The binder covered a patch of a bacterial YigZ family protein where helices rich in glycine and alanine met a loop and a strand bearing aromatic side chains. Small residues left room for close packing, while arginines and aspartates offered charged partners.

The target sequence was: MYSLCGEATLRVEIKKSIFIATCVPIASEDDAKAAIARLSDLSATHNCWAYRLGAVYRFNDDGEPGGSAGRPILAAIDGQSYDGVCALVVRHFGGIKLGVGGLVRAYGNTVAECLRCAPKKPIIAKSPLAFEVPFADAYSIYGIIGQNQCTKLDESYTERGSRFVLLVEDDKIDDIRRILTDATAGRVEFCEP

The starting design, a minibinder of 63 residues, was: MSERLKRLYGEDFDEFIDWAEKKGINPFKPPGDTSSSGSYSSIEAMYSYLKEALDQFLKENKQ

All structures were computer models, and effects on binding were predicted by evaluating those models rather than measured.

The binder's first helix lay against the target's helices, with Asp18 and Glu21 forming salt bridges to target Arg105. A long loop then passed target Arg71 and followed the strand containing Tyr57 and Phe59, and the second helix reached target Leu74 and Asp78. Each candidate was made by mutating the running best, initially this starting design, and was compared with it.

The first candidate combined Asn26Leu and Gly38Leu, both in the loop, and the modelled interface deteriorated sharply. Asn26 had hydrogen-bonded to the backbone of target Gly67, which a leucine side chain cannot do. Gly38 had paired backbone to backbone with target Phe59, an arrangement that added bulk may have disturbed. No reliable pose emerged to test either explanation.

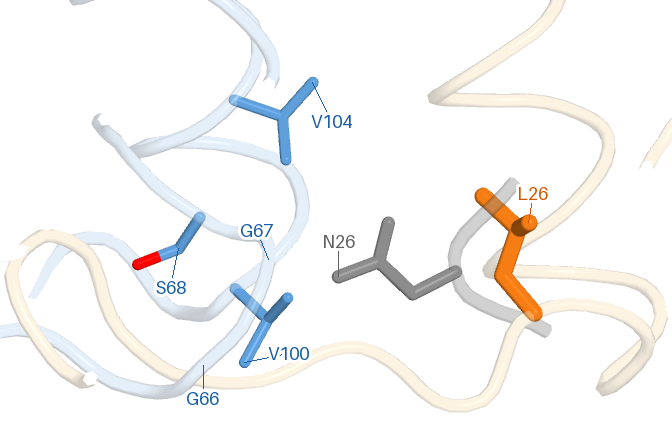
Asn26Leu is laid onto the earlier pose near target Gly66, Gly67 and Ser68, with the old side chain gray, the new one orange and target residues blue. Here and below, any dashes link polar atoms that lie close in one sampled model; the description keeps to bonds found in a majority of the models.

With Asp33Trp and Ser39Trp, the modelled interface deteriorated greatly. Asp33 had formed a salt bridge with target Arg71, and the backbone of Ser39 had bonded to target Tyr57. The tryptophans removed a complementary charge and perhaps crowded the loop, although their own contacts could not be established.

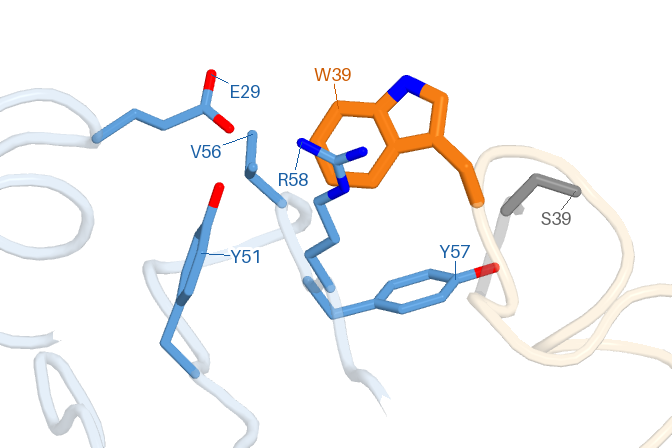
Ser39Trp is shown with target Tyr51, Val56, Tyr57 and Arg58.

Leu5Glu and Ile43Phe, one in each helix, also brought a large deterioration in the model. Leu5 had rested against target Asp78 and Gly79, and Ile43 against target Tyr57 and Leu74. Glutamate may have been repelled by the aspartate, or the phenyl ring may have fitted poorly, but the binder's placement was uncertain.

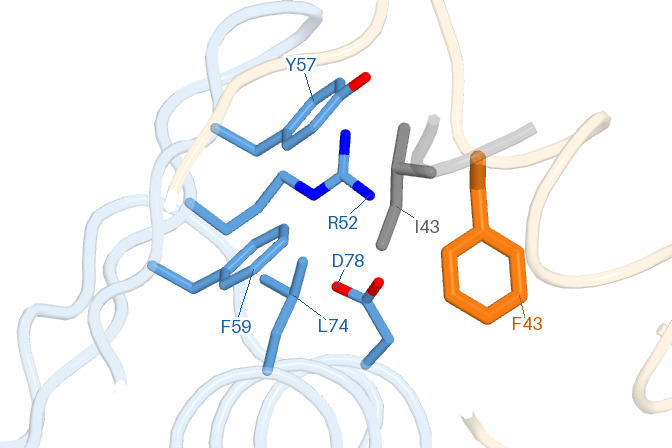
Ile43Phe is overlaid on the earlier pose beside target Tyr57, Phe59 and Leu74.

The next candidate carried the loop mutations Phe28Met and Ser35Asn, and its modelled interface deteriorated. Phe28 had nestled among target Gly67, Arg71, Pro72, Ala75 and Val104, and both original residues had bonded to that arginine through their backbones. Flexible methionine plausibly filled the site less well than a flat ring, though there was no dependable pose and the asparagine may have contributed.

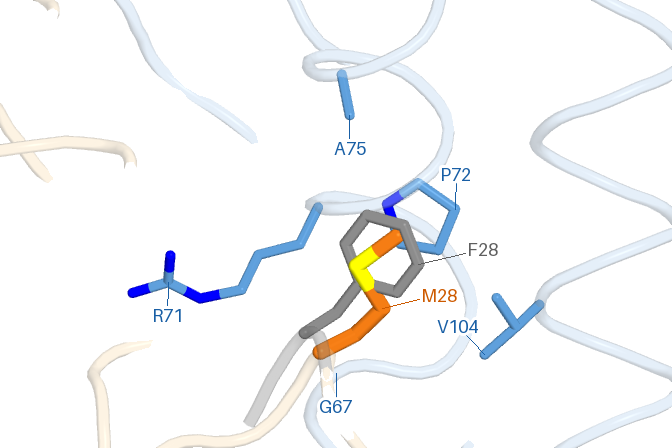
Phe28Met appears among target Gly67, Arg71, Pro72, Ala75 and Val104.

When Glu21Gln was paired with Phe28Ile, the modelled interface deteriorated severely. Glu21 had joined its salt bridge with target Arg105 to a hydrogen bond with the backbone of target Gly101. Glutamine can still hydrogen-bond but has no charge, while isoleucine replaced the loop's ring with a shorter, branched group. Either could explain why no convincing pose was found.

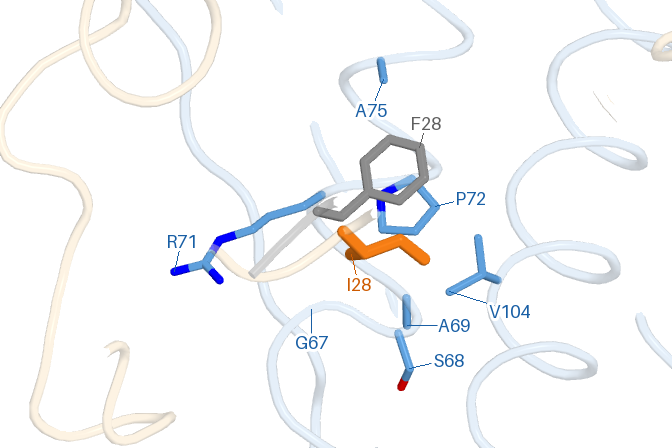
Phe28Ile is laid onto the earlier pose near target Arg71, Pro72 and Val104.

Phe28Val with Tyr40Phe produced another steep deterioration of the modelled interface. Tyr40, in the loop, had packed against target Tyr57 and bonded to it through the backbone, both of which phenylalanine could in principle preserve. The loss of volume at binder position 28 was therefore the likelier cause, although the new contacts remained unresolved.

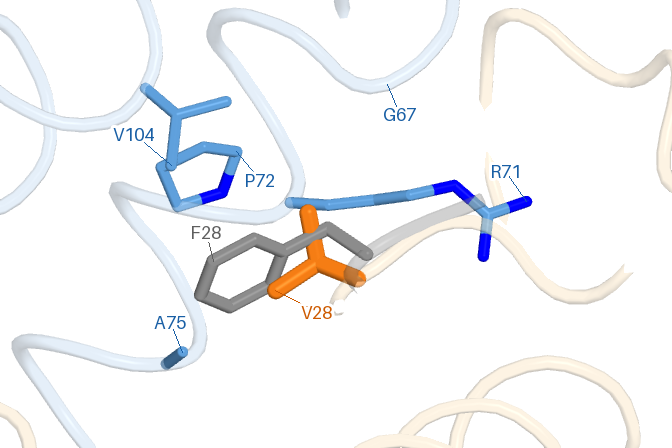
Phe28Val is shown with target Arg71, Pro72, Ala75 and Val104.

At the same positions, Phe28His and Tyr40Val made the modelled interface deteriorate. Histidine offered a smaller, more polar ring to a largely nonpolar site, and valine removed the ring that had met target Tyr57. Both may have weakened packing, but the pose was too uncertain to show it.

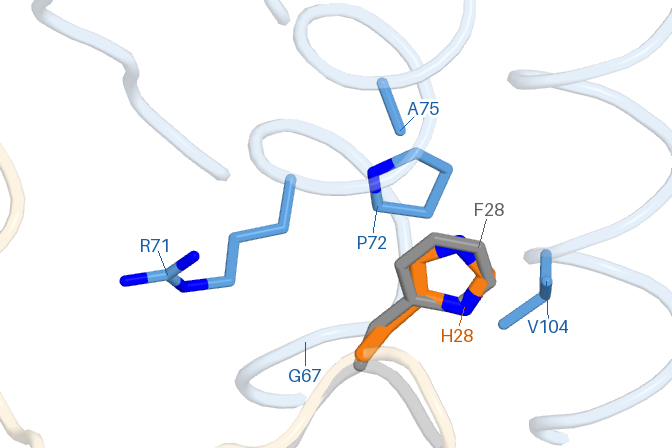
Phe28His is drawn beside target Gly67, Arg71, Pro72 and Val104.

Asn26Gly and Ile43Arg came next, and the modelled interface deteriorated badly. Glycine removed the amide that had bonded to target Gly67 and probably loosened the loop. Arginine put a long, charged side chain where isoleucine had met target Tyr57 and Leu74. The binder could not be placed with confidence.

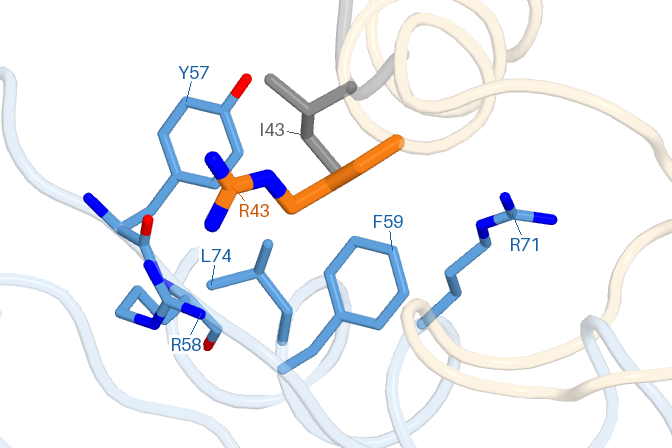
Ile43Arg is superimposed on the earlier pose with target Tyr57, Phe59, Arg71 and Leu74.

A candidate bearing Glu21Ile and Asp33His showed a large deterioration in its modelled interface. It gave up the acidic partners of target Arg105 and Arg71, respectively. No trustworthy pose remained, which was consistent with a need for charge pairing but did not reveal which salt bridge mattered more.

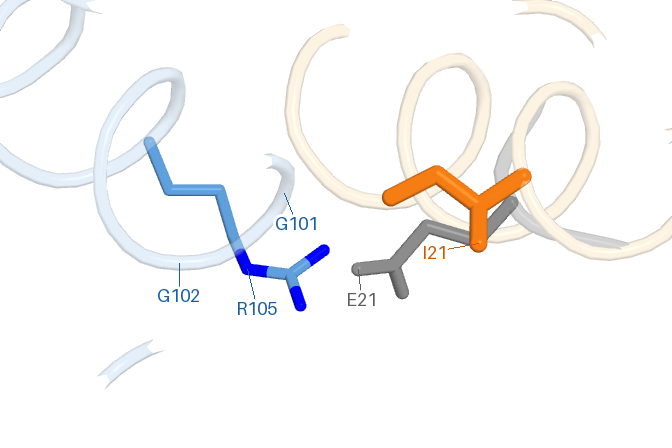
Glu21Ile is laid onto the earlier pose beside target Gly101, Gly102 and Arg105.

With Ile17Thr and Ile43Arg, the modelled interface deteriorated. Ile17, in the first helix, had touched target Gly101, Val104 and Arg105, whereas the smaller, polar threonine reached only the arginine. Binder Arg43 formed salt bridges with target Asp78 and Asp83 but approached the like charge of target Arg52. The binder shifted, and its Leu5 left target Asp78 and Gly79. The new salt bridges apparently did not compensate for these disturbances.

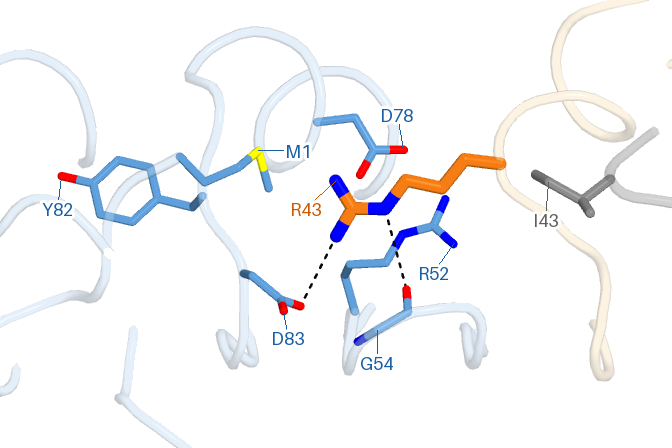
Ile43Arg is shown near target Arg52, Asp78 and Asp83, with the old binder laid onto the new pose.

Phe13Leu and Ile43Val left the modelled interface essentially unchanged. In the first helix, Phe13 had packed against target Val104, Arg105 and Asn109, while leucine only grazed the latter two. Val43 kept target Tyr57 and Leu74 and added Phe59. Binder Asn26 gained a hydrogen bond as Asp14 and Tyr40 lost theirs, so gains and losses may have cancelled. The starting design remained the running best.

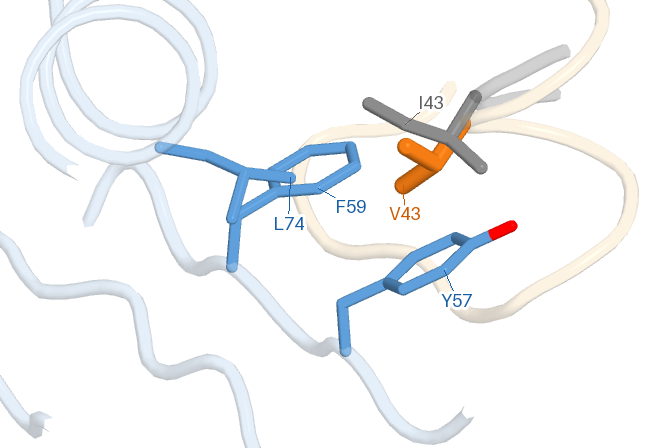
Ile43Val appears with target Tyr57, Phe59 and Leu74.

Combining Glu21Gln with Phe28Met caused the modelled interface to deteriorate sharply. The charge facing target Arg105 and the ring beside target Pro72 were again both absent, and no clear pose emerged. Phe28Met had fared less badly alongside Ser35Asn, hinting that neutralizing Glu21 was the costlier companion mutation.

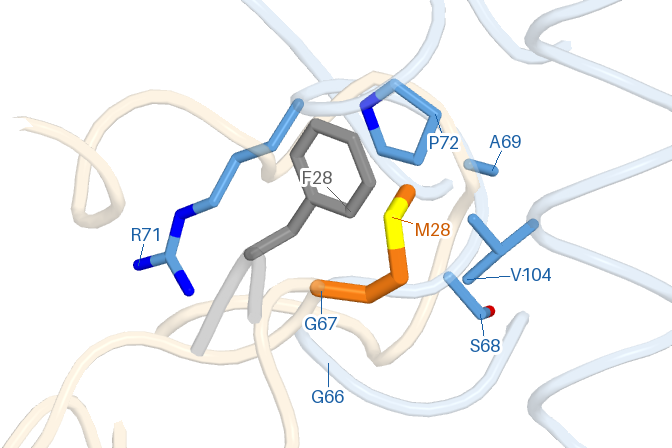
Phe28Met is overlaid on the earlier pose among target Gly67, Arg71, Pro72 and Val104.

The loop mutations Lys29Asn and Ser37Lys led to a deterioration of the modelled interface. Lys29 had simply rested on target Gly66, whereas asparagine bonded to that backbone and to target Arg71 and also touched Gly67. Lys37 packed against target Asn60, which serine had only brushed. These added contacts did not explain the result.

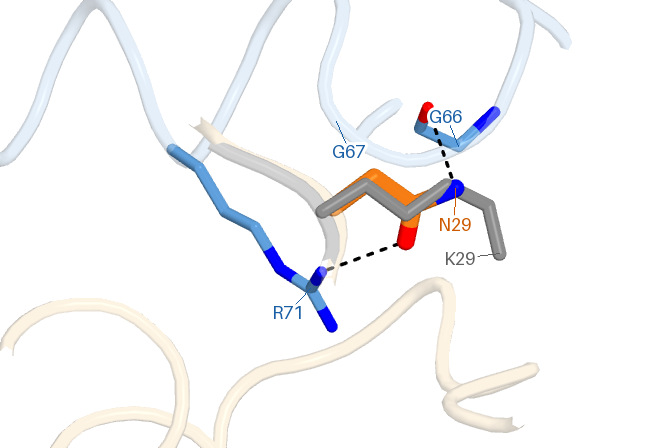
Lys29Asn is shown with target Gly66, Gly67 and Arg71.

With Asp14Asn in the first helix and Lys29Leu in the loop, the modelled interface improved. Asn14 preserved the packing against target Arg105 and the hydrogen bond to target Asn109. Leu29 spread across target Gly66 and Gly67, and binder Lys6 gained a hydrogen bond to target Ser81. Leucine may have suited the exposed glycine backbone while removing a positive charge near target Arg71, but neither mutation was tested alone. Both were carried forward in the new running best.

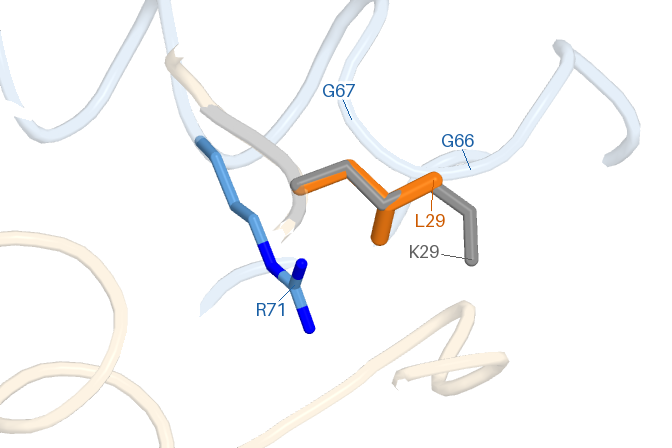
Lys29Leu is drawn beside target Gly66, Gly67 and Arg71.

Tyr9Phe and Ser35Lys were added to that design, and the modelled interface improved greatly. In the first helix, Phe9 lost tyrosine's hydrogen bond to the backbone of target Pro72 but kept the packing against target Ala75, Ala76, Gly108 and Ala112, a nonpolar surface that may have favored a ring without a hydroxyl. In the loop, Ser35 had only skimmed the target in the running best, whereas Lys35 lay against target Phe59 and made a backbone hydrogen bond to Arg71. Lysine's long hydrocarbon stem can provide such packing despite its charged tip. Binder Tyr40 also gained contacts with target Phe59 and Arg71, while Ile43 lost target Phe59 and Leu74. The credit could not be divided, and both mutations entered the running best.

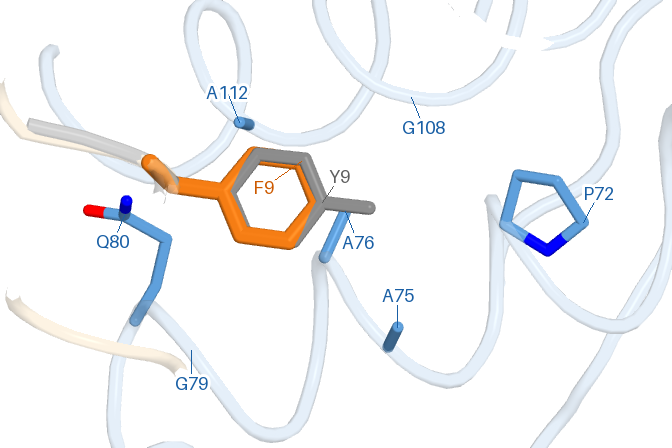
Tyr9Phe appears among target Pro72, Ala75, Ala76, Gly108 and Ala112.

On this background, Tyr40Arg and Ile43Val made the modelled interface deteriorate. Tyr40 had packed against target Phe59 and Arg71 and hydrogen-bonded to Arg71 and Tyr57, but arginine made only glancing contact with target Ala55 and Tyr57. Val43 exchanged target Arg52 for Phe59 and Leu74, and binder Lys35 lost Phe59. Since valine had appeared in a neutral candidate earlier, losing the tyrosine was the more probable cause.

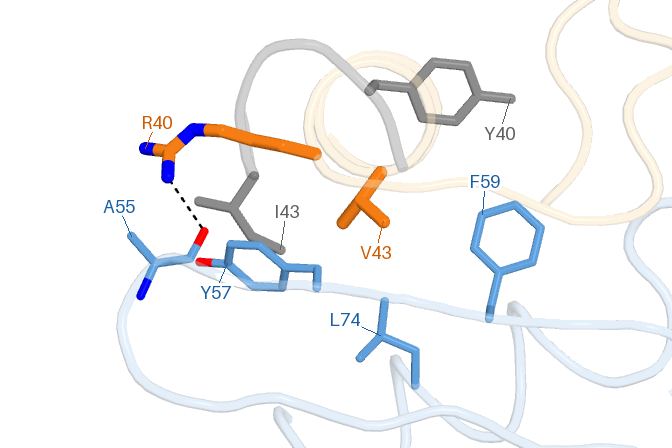
Ile43Val and Tyr40Arg are shown with target Ala55, Tyr57, Phe59 and Leu74, with the old binder laid onto the new pose.

The candidate with Ile17Val and Ala53Val also deteriorated in the model. Val17 reached the same target residues as isoleucine, and binder position 53, in the second helix, made no lasting contact before or after. Elsewhere, binder Lys35 and Tyr40 lost packing against target Phe59 and Arg71, respectively, and binder Tyr47 lost its bond to the backbone of target Leu74. The effect may thus have been indirect.

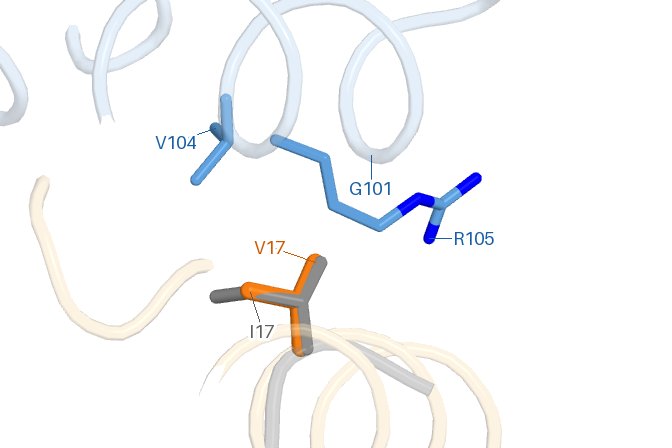
Ile17Val is drawn with target Gly101, Val104 and Arg105.

After the neighboring loop mutations Ser36Thr and Ser37Glu, the modelled interface deteriorated. Thr36 kept the backbone pairing with target Asp61 and added packing there, while Glu37 added a hydrogen bond to target Asn60. However, binder Asn26, Lys35 and Ser39 lost contacts with target Gly66, Phe59 and Tyr57, respectively. The local gains seemed to come at the expense of the loop's overall fit.

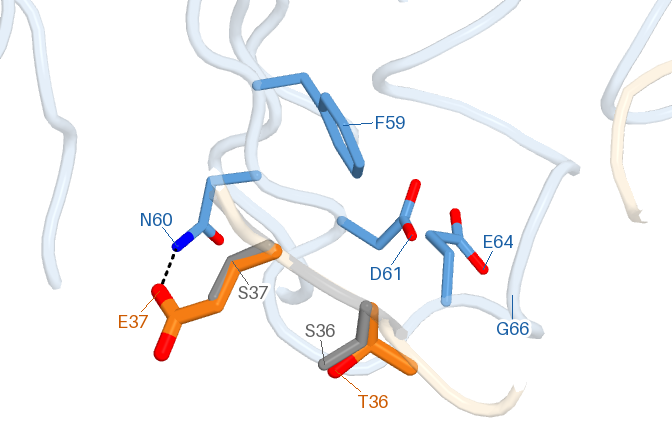
Ser36Thr and Ser37Glu appear beside target Phe59, Asn60 and Asp61.

The best design overall carried Tyr9Phe, Asp14Asn, Lys29Leu and Ser35Lys. Its interface was modelled with confidence and was greatly improved over the start.

Its sequence was: MSERLKRLFGEDFNEFIDWAEKKGINPFLPPGDTKSSGSYSSIEAMYSYLKEALDQFLKENKQ

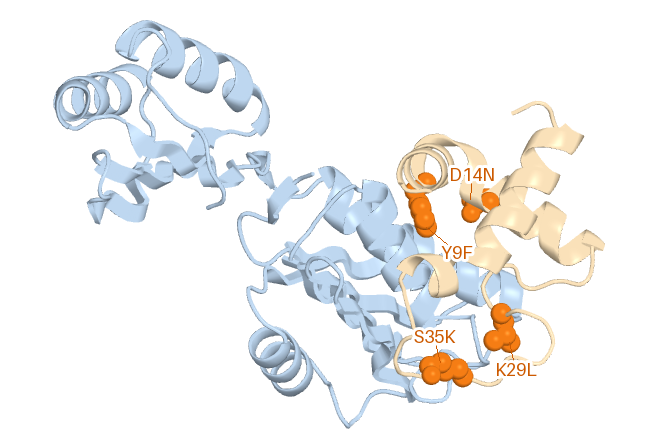
The whole final complex is shown with the target pale blue, the binder pale orange and the side chains that differ from the start as orange spheres.

The predictions favored a binder that laid nonpolar side chains across the target's helices: Phe9 on the alanine-rich patch, Phe13 and Ile17 beside target Val104, and Phe28 against target Arg71 and Pro72. They also favored acidic partners for the target's arginines, with binder Asp18 and Glu21 facing Arg105 and binder Asp33 facing Arg71. A neutral amide sufficed at binder position 14.

Along the binder's loop, the preferred design placed polar Asn26 and nonpolar Leu29 against the target's glycines, paired the backbones of small Ser36 and Gly38 with target Asp61 and Phe59, and set long Lys35 and aromatic Tyr40 against that phenylalanine. In the second helix, Ile43, Met46 and Tyr47 supplied packing around target Tyr57, Leu74 and Asp78.

Because mutations always came in pairs, lessons about single positions remained inferences. Within that limit, the predictions argued against replacing binder Phe28, removing the charge of Glu21 or Asp33, shrinking Ile17, putting bulky residues at positions 38 and 39, or introducing arginine at 40 or 43. They favored preserving the fit of the whole loop over simply adding polar contacts.